The target is a DUF2017 domain-containing protein, possibly represented here by a single domain. Its binding site is formed by several helices and a loop, and mixes hydrophobic side chains with charged ones.

Target sequence: MTGLVLMTITRIEAAHLADLVSQFATVLSEPDQDPAIERLSPSVYPDDAAASAEFRDLTRSALLERRRMDSAVVLAALNDAGLTTDTADVAHASALEEVVLTLSASDAESWLRTLSAIRLVLATRLGITTEDDLDSEDPRFGIYEWVGYRLDGLVNAINA

Starting design, a 64-residue minibinder: MKYEKIIKKHKKYNKKPYKKAMKEAKKIAKENGEEDKFPEIAVILMAQYVEDQIIYKLLGLKRN

Here is the predicted structure of the unmutated complex.
Amino acid sequence: MTGLVLMTITRIEAAHLADLVSQFATVLSEPDQDPAIERLSPSVYPDDAAASAEFRDLTRSALLERRRMDSAVVLAALNDAGLTTDTADVAHASALEEVVLTLSASDAESWLRTLSAIRLVLATRLGITTEDDLDSEDPRFGIYEWVGYRLDGLVNAINA
Amino acid sequence: MKYEKIIKKHKKYNKKPYKKAMKEAKKIAKENGEEDKFPEIAVILMAQYVEDQIIYKLLGLKRN
């Protein structure tokens, strides 16, 4: 167990992240309502679609539960740092203040899985399949790119 | 049983996650007194480890 993972985030970014993760956790509680959740389950037997479907059916509930637990770890980390304030309540003077989150290796893995899953769900909802799809004026593309930015920062911090 | 059929299939297609899952499932089942649930535990761990492997490969991370 080596290496605490350090993640620097502004207070306003942390508030937006907490909101996004909370929304994701809600989607995980009602997974049949969102086909993007199915994108989280890869095919494990490329030559046997029936066996792949049975594997998914047998494991789907447990995998969703792990994702719910991971998102709870992310929210707890933000809450423990005092960063789950409603975005409407973040004072303008403090919005750009940077806070350093210190994550255990286990917590960093939960963050990695959660951010990766959110990015995939956003890509599915926005129809992003290639780099050309990122040129939209839709503000939700900004959210997608921002999640990617935080994910890259986390990956770099894990590799450090 | 349905889990046992899946375990055999996983051994063929996903050998590394299979080996990890079988070892850890045996440990968990014994620690919890749930030896009768070993096949279910193993299949769930196989799924978790396949997800982890895919995510780490896509992100360029060095973990098993």
């Amino acid at each position: 167990m080596t290496g605490l993972v350090l993640m620097t985030i502004t207070r306003i970014e942390a508030a937006h992240l907490a909101d996004l993760v909370s929304q994701f956790a809600t989607v995980l509680s009602e997974p049949d309502q969102d086909p993007a959740i199915e994108r989280l389950s890869p095919s494990v037997y490329p030559d046997d679609a029936a066996a792949s479907a049975e594997f998914r059916d047998l494991t789907r509930s447990a995998l969703l539960e792990r994702r719910r637990m991971d998102s709870a770890v992310v929210l707890a980390a933000l809450n423990d740092a005092g960063l789950t304030t409603d975005t409407a309540d973040v004072a303008h003077a403090s919005a750009l203040e940077e806070v350093v989150l210190t994550l255990s290796a286990s917590d960093a893995e939960s963050w990695l899985r959660t951010l990766s899953a959110i990015r995939l769900v956003l890509a599915t909802r926005l129809g992003i399949t290639t780099e050309d799809d990122l040129d939209s004026e839709d503000p939700r593309f900004g959210i997608y790119e921002w999640v990617g930015y935080r994910l890259d920062g986390l990956v770099n911090a894990i590799n450090a | 049983m349905k889990y046992e059929k899946i375990i055999k299939k996983h051994k063929k297609y996903n050998k590394k996650p299979y080996k990890k899952a079988m070892k850890e499932a045996k440990k968990i089942a014994k620690e919890n007194g749930e030896e009768d649930k070993f096949p279910e535990i193993a299949v769930i761990l196989m799924a978790q480890y396949v997800e982890d492997q895919i995510i780490y490969k896509l992100l360029g991370l060095k973990r098993n």

All structures and all shifts in binding described here are computed, and none has been checked by experiment. Each mutant carries changes to the binder and is compared with the parent, the best design up to that point. At the start, the binder's first helix lies against target Tyr45, Phe55 and Leu58, while its third helix and tail run from target Phe55 past Arg66 to Val155.

## Mutant 1: Leu59Ile/Leu61Ile

Binder Leu59, in the third helix, rests on target Leu151 and Val155, and Leu61, in the tail, also touches Val155. Replacing both with isoleucine leaves the ranking about level, and the parent is kept. Ile59 moves to target Ser116, Arg119 and Leu120, while Ile61 covers Leu151 and Val155. The hydrophobic contacts seem to be redistributed without net benefit.

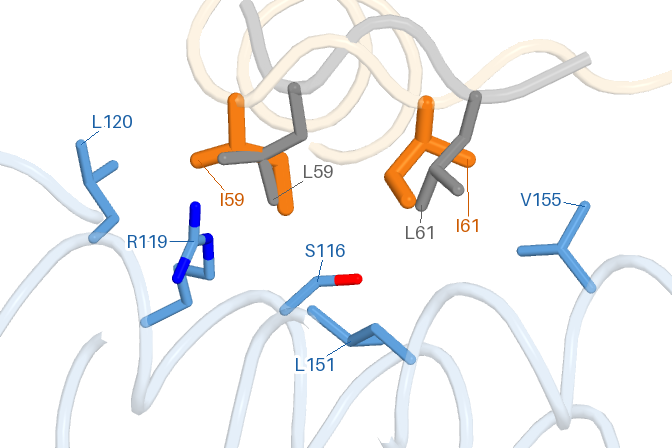
Leu59Ile/Leu61Ile near target Leu120, Leu151 and Val155, with the old binder overlaid on the new pose; old side chains are gray, new ones orange and target residues blue. In every panel, a dashed line is a polar contact in that particular model; some don't hold up in repeat predictions, and the text doesn't count them.

## Mutant 2: Gln48Ser

Gln48, in the binder's third helix, lies against target Arg66 and forms a backbone hydrogen bond with it. Serine here is predicted to boost binding, and the mutant becomes the parent. Ser48 also touches and hydrogen-bonds to Arg66. A shorter polar side chain may make this contact at less cost in flexibility, though the contacts differ too little to say.

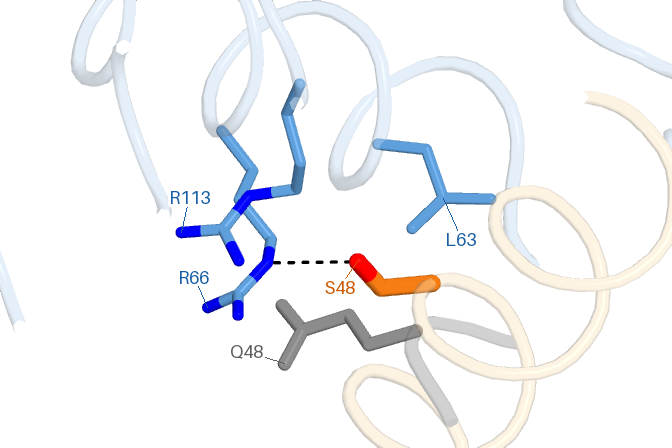
Gln48Ser with target Leu63, Arg66 and Arg113.

## Mutant 3: Ser48Phe/Lys57Gly

Binder Ser48 engages target Arg66, whereas Lys57, further along the helix, has no stable contact with the target. The double mutant ranks better, and both changes are carried forward. The pose shifts, and Phe48 spreads across target Ala62, Leu63 and Arg66, with a backbone hydrogen bond to the arginine. Gly57 makes no lasting contact. Broader nonpolar packing by the ring is a plausible cause, but the two changes cannot be separated.

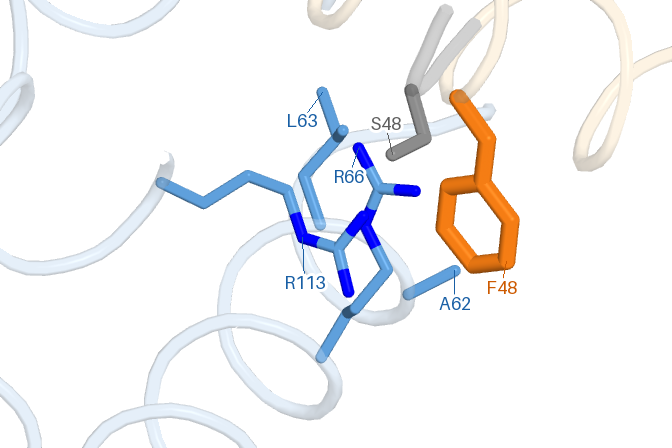
Ser48Phe with target Ala62, Leu63, Arg66 and Arg113.

## Mutant 4: Tyr56Phe

In this parent, Tyr56 of the third helix has no persistent partner on the target. Removing its hydroxyl makes little difference to predicted binding, so tyrosine stays. Phe56 settles against target Glu109 and Leu112, and binder Leu59 and Leu61 gain contacts with target Leu112 and Ile158, respectively. Why this extra packing brings no advantage is unclear.

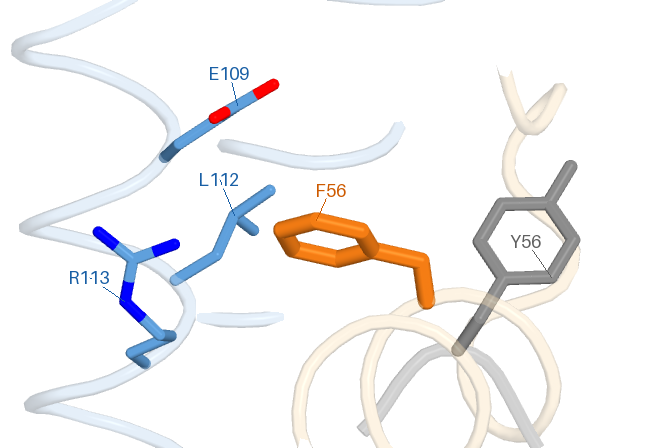
Tyr56Phe with target Glu109, Leu112 and Arg113.

## Mutant 5: Arg63Glu

Arg63, near the end of the binder's tail, leans on target Val155. With its charge reversed, the design is about as likely to bind as before, by the model, and the parent stands. Glu63 finds no regular partner, which suggests that the arginine's contact contributes little.

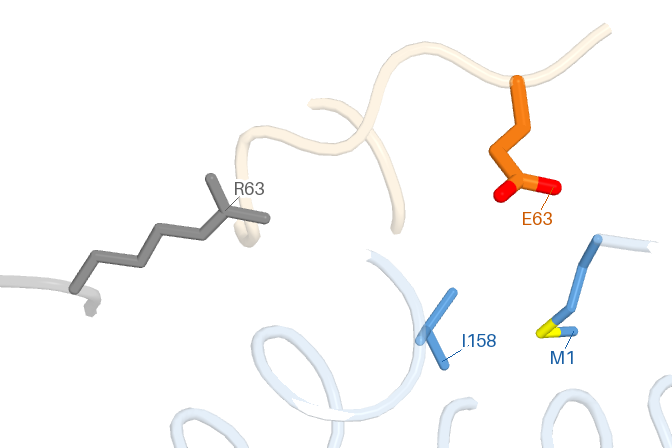
Arg63Glu with target Met1 and Ile158, the old binder overlaid on the new pose.

## Mutant 6: Glu51Tyr

Glu51, in the binder's third helix, touches target Leu63 and forms salt bridges with Arg66 and Arg67. The tyrosine mutant is more likely to bind, by the model, and takes over as parent. Tyr51 gives up the salt bridges but nestles among target Ser41, Pro42, Val44, Phe55 and Leu63. Its fit to this largely nonpolar pocket between loop and helix apparently outweighs the lost charge pairing.

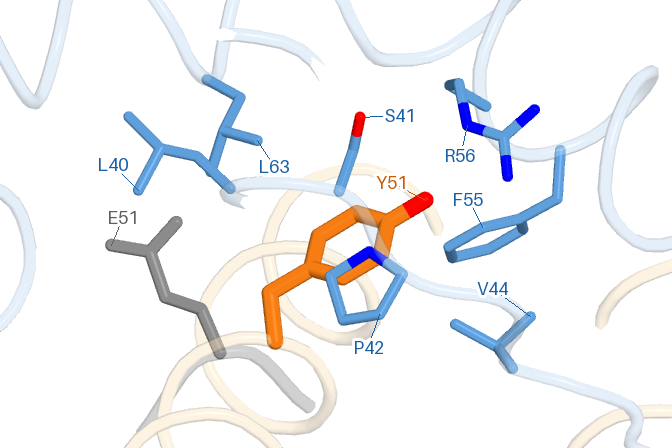
Glu51Tyr with target Ser41, Pro42, Val44, Phe55 and Leu63.

## Mutant 7: Ile6Thr/Tyr51Gln

Ile6, in the binder's first helix, sits on target Phe55, and Tyr51 occupies the pocket beside it. Together these changes are predicted to diminish binding, and neither is kept. Thr6 still touches Phe55. Gln51 retains target Leu63 and hydrogen-bonds to Arg67 and the Leu40 backbone, but no longer packs against the rest of the pocket. That loss may be responsible, although the more polar Thr6 could contribute.

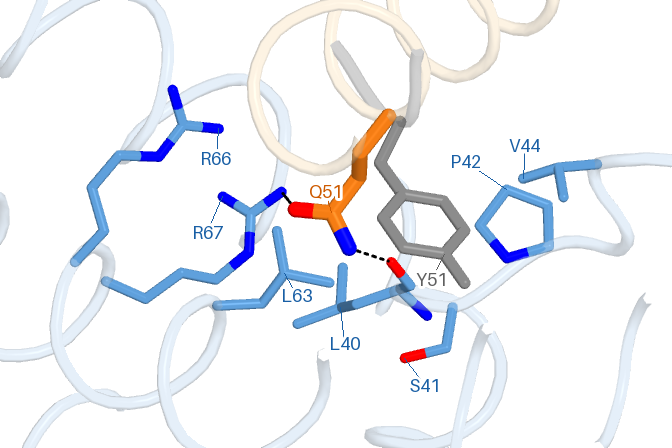
Tyr51Gln with target Leu40, Pro42, Val44, Leu63 and Arg67.

## Mutant 8: His10Tyr

His10, in the binder's first helix, hydrogen-bonds to target Tyr45 and lies against Phe55. The tyrosine mutant ranks far worse and is discarded. Its pose is too uncertain for contacts to be assigned. Possibly the longer side chain cannot fit where the compact histidine provides both packing and a hydrogen bond.

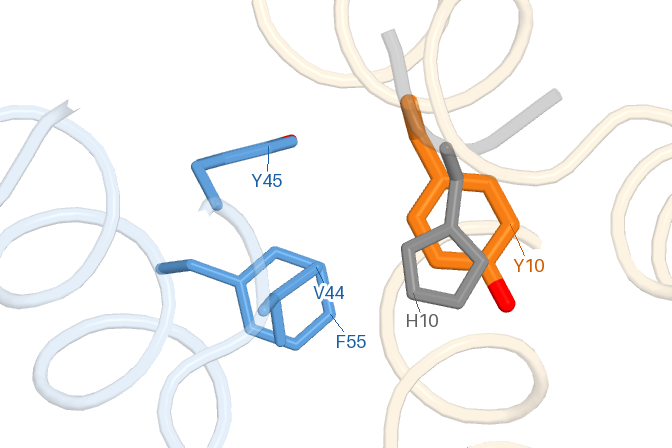
His10Tyr with target Val44, Tyr45 and Phe55.

## Mutant 9: Phe48Glu/Tyr51Gln

Binder Phe48 covers target Ala62, Leu63 and Arg66, while Tyr51 reaches from Leu63 to the loop around Pro42. Exchanging both rings for polar side chains leaves the design less likely to bind, by the model, and the parent is retained. Glu48 forms salt bridges with target Arg66 and Arg113 but comes close to the like-charged Asp70. Gln51 touches target Pro42 and Leu63 and hydrogen-bonds to the Leu40 backbone. The polar contacts seem a poor substitute for aromatic packing, though each change's share is unknown.

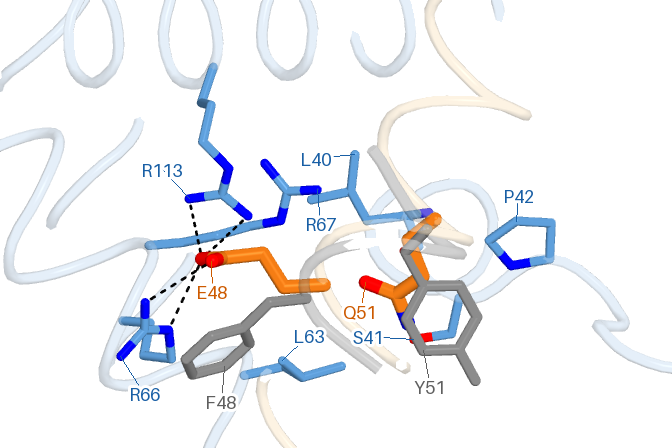
Phe48Glu/Tyr51Gln with target Leu40, Pro42, Leu63, Arg66 and Arg113.

## Mutant 10: Tyr51Phe

This change removes only the hydroxyl from binder Tyr51, which contacts target Ser41, Pro42, Val44, Phe55 and Leu63. It is predicted to diminish binding sharply and is not adopted. Phe51 keeps only Pro42 from that pocket and touches target Arg67 instead, while binder Val50 loses target Phe55. A ring alone appears insufficient, and the hydroxyl may help seat it against the loop.

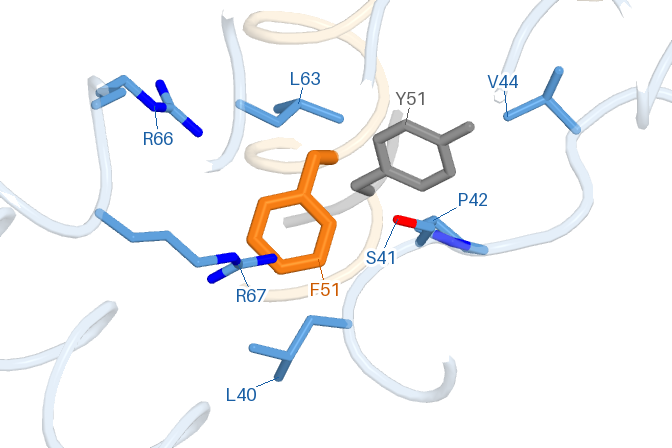
Tyr51Phe with target Pro42, Val44, Leu63 and Arg67.

## Mutant 11: Leu59Met

Binder Leu59 now lies against target Ser116 and Arg119. The methionine mutant ranks about the same, so leucine remains. Met59 touches target Arg119 and Leu120, and binder Ile55 picks up Ser116. Together with the earlier isoleucine, this suggests a position tolerant of different aliphatic shapes.

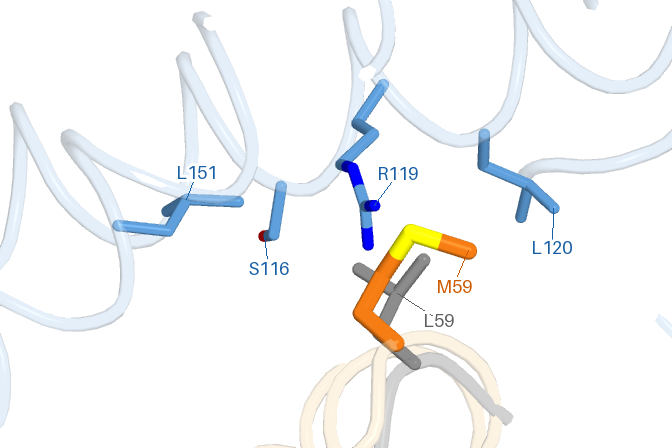
Leu59Met with target Ser116, Arg119, Leu120 and Leu151.

## Mutant 12: Asn64Leu

Asn64, the binder's last residue, only grazes target Asn159. Predicted binding is essentially unchanged with leucine, and the parent is kept. Leu64 reaches target Leu112 and Val155, but a chain end may be too mobile to profit from that hydrophobic contact.

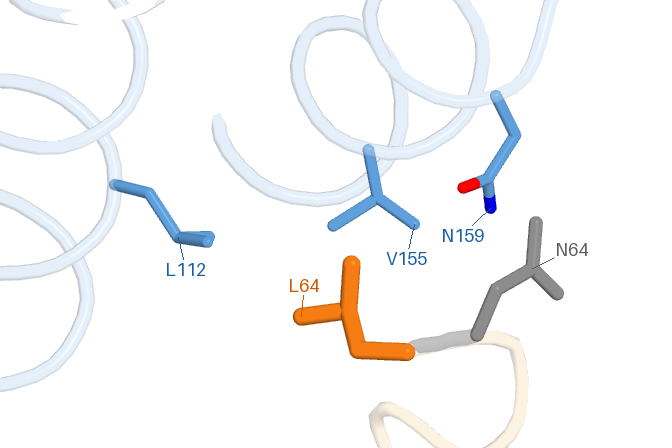
Asn64Leu with target Leu112, Val155 and Asn159.

## Mutant 13: Tyr56Phe

The change from mutant 4 is now made in a parent carrying Tyr51, where binder Tyr56 rests on target Leu112 and Ser116. Here it is predicted to boost binding and is carried forward. Phe56 lies against target Glu109, Leu112 and Arg113, and binder Tyr51 gains a hydrogen bond to the backbone of target Pro42. The two parents differ only at position 51, so the benefit seems to depend on that tyrosine, perhaps because Phe56 lets it seat better.

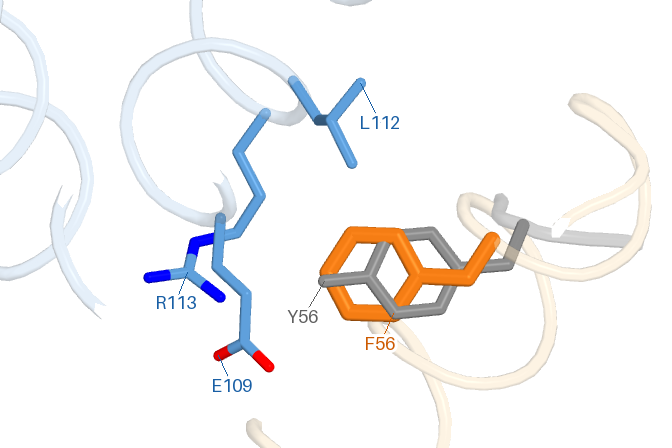
Tyr56Phe with target Glu109, Leu112 and Arg113, the old binder overlaid on the new pose.

## Mutant 14: Asp52Tyr

Asp52, in the binder's third helix, forms salt bridges with target Arg66 and Arg113, although it also sits near the like-charged Glu109. With tyrosine, the design is far less likely to bind, by the model, and aspartate is retained. Tyr52 merely packs against Arg113, and binder Ile6, Val43 and Ala47 each lose a contact. Pairing with the arginines probably matters much more than relieving the nearby repulsion.

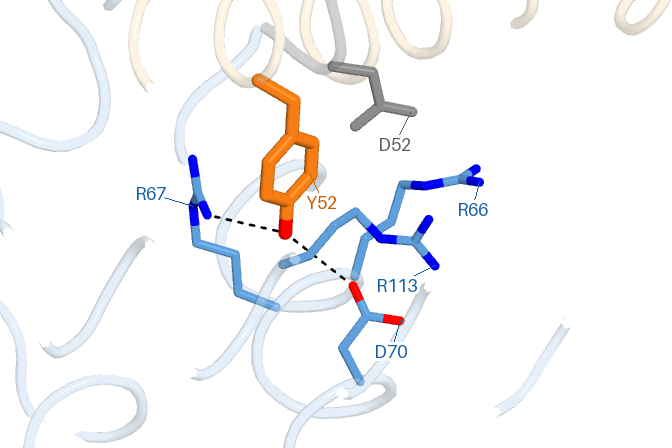
Asp52Tyr with target Arg66, Arg67, Asp70 and Arg113.

## Mutant 15: Leu61Met

In the binder's tail, Leu61 contacts target Leu112, Val155 and Ile158. The methionine mutant ranks worse and is set aside. Met61 keeps Leu112 but trades the other partners for Leu151, and binder Tyr51 loses its hydrogen bond to target Pro42. A branched side chain may suit this patch better, consistent with the tolerance of isoleucine in the first double mutant.

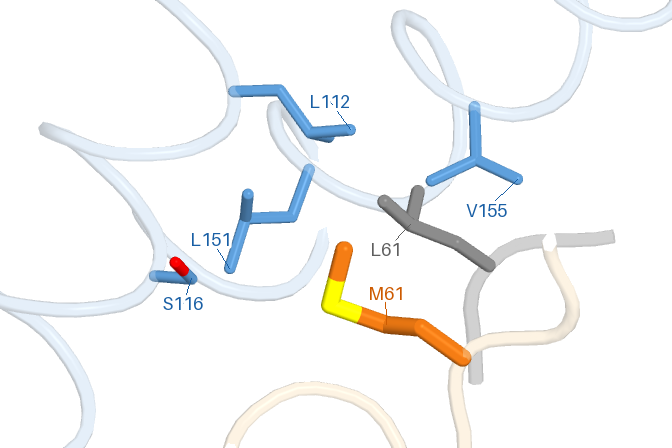
Leu61Met with target Leu112, Leu151 and Val155, the old binder overlaid on the new pose.

## Mutant 16: Tyr51Trp

Binder Tyr51 fills its pocket and hydrogen-bonds to the backbone of target Pro42. Enlarging it to tryptophan is predicted to diminish binding greatly, and the parent stands. Trp51 lies against target Leu40 and Arg67, without the former pocket contacts or hydrogen bond. As with phenylalanine, a different ring seems unable to reproduce tyrosine's combination of shape and polar tip.

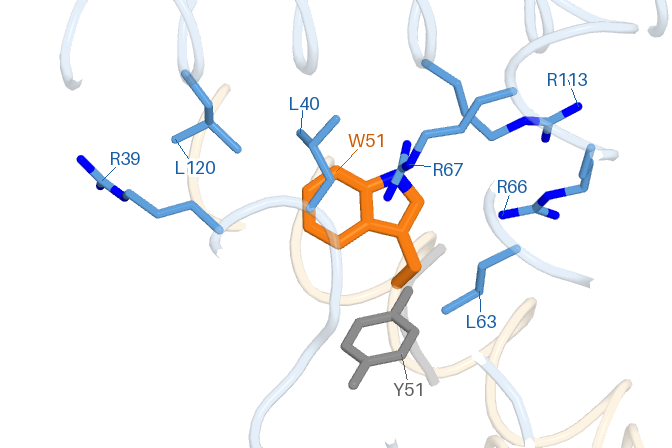
Tyr51Trp with target Leu40, Leu63, Arg66 and Arg67.

## The final design and the target's preferences

Mutant 13 is the best design overall. It differs from the start by Gln48Phe/Glu51Tyr/Tyr56Phe/Lys57Gly, ranks far better, and has a confidently predicted interface.

Final sequence: MKYEKIIKKHKKYNKKPYKKAMKEAKKIAKENGEEDKFPEIAVILMAFYVYDQIIFGLLGLKRN

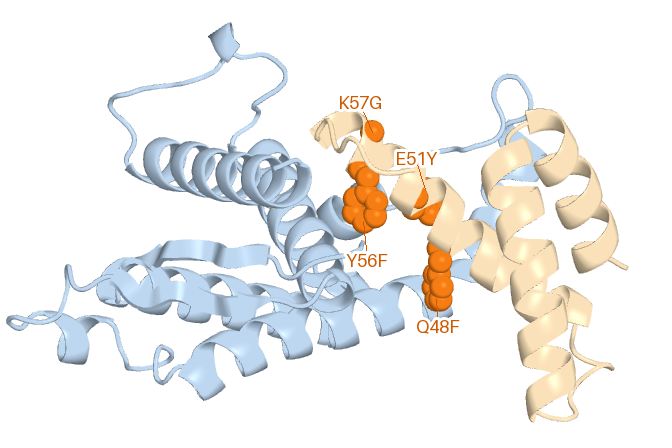
The final complex, with the target pale blue, the binder pale orange and side chains that differ from the start as orange spheres.

The predictions favor a third helix that combines closely fitted aromatic rings with an acidic anchor. Binder position 51 calls for tyrosine, packed among target Pro42, Val44, Phe55 and Leu63 and hydrogen-bonded to the loop backbone. Position 52 favors aspartate, paired with target Arg66 and Arg113. Phenylalanine suits position 56, against target Leu112, once Tyr51 is present. It also appears to suit position 48, over target Ala62 and Leu63, although it was introduced only together with Gly57.

In the binder's first helix, the predictions favor keeping His10 against target Tyr45 and Phe55. Toward the tail, they favor a branched hydrophobic residue at 61, facing target Val155 and Ile158, while position 59 accepts several aliphatic residues and positions 63 and 64 are indifferent to the changes tried.

The changes to avoid, by the model, are phenylalanine or tryptophan at 51, tyrosine at 10 or 52, methionine at 61, and polar replacements for the rings at 48 and 51 together, even when these add salt bridges.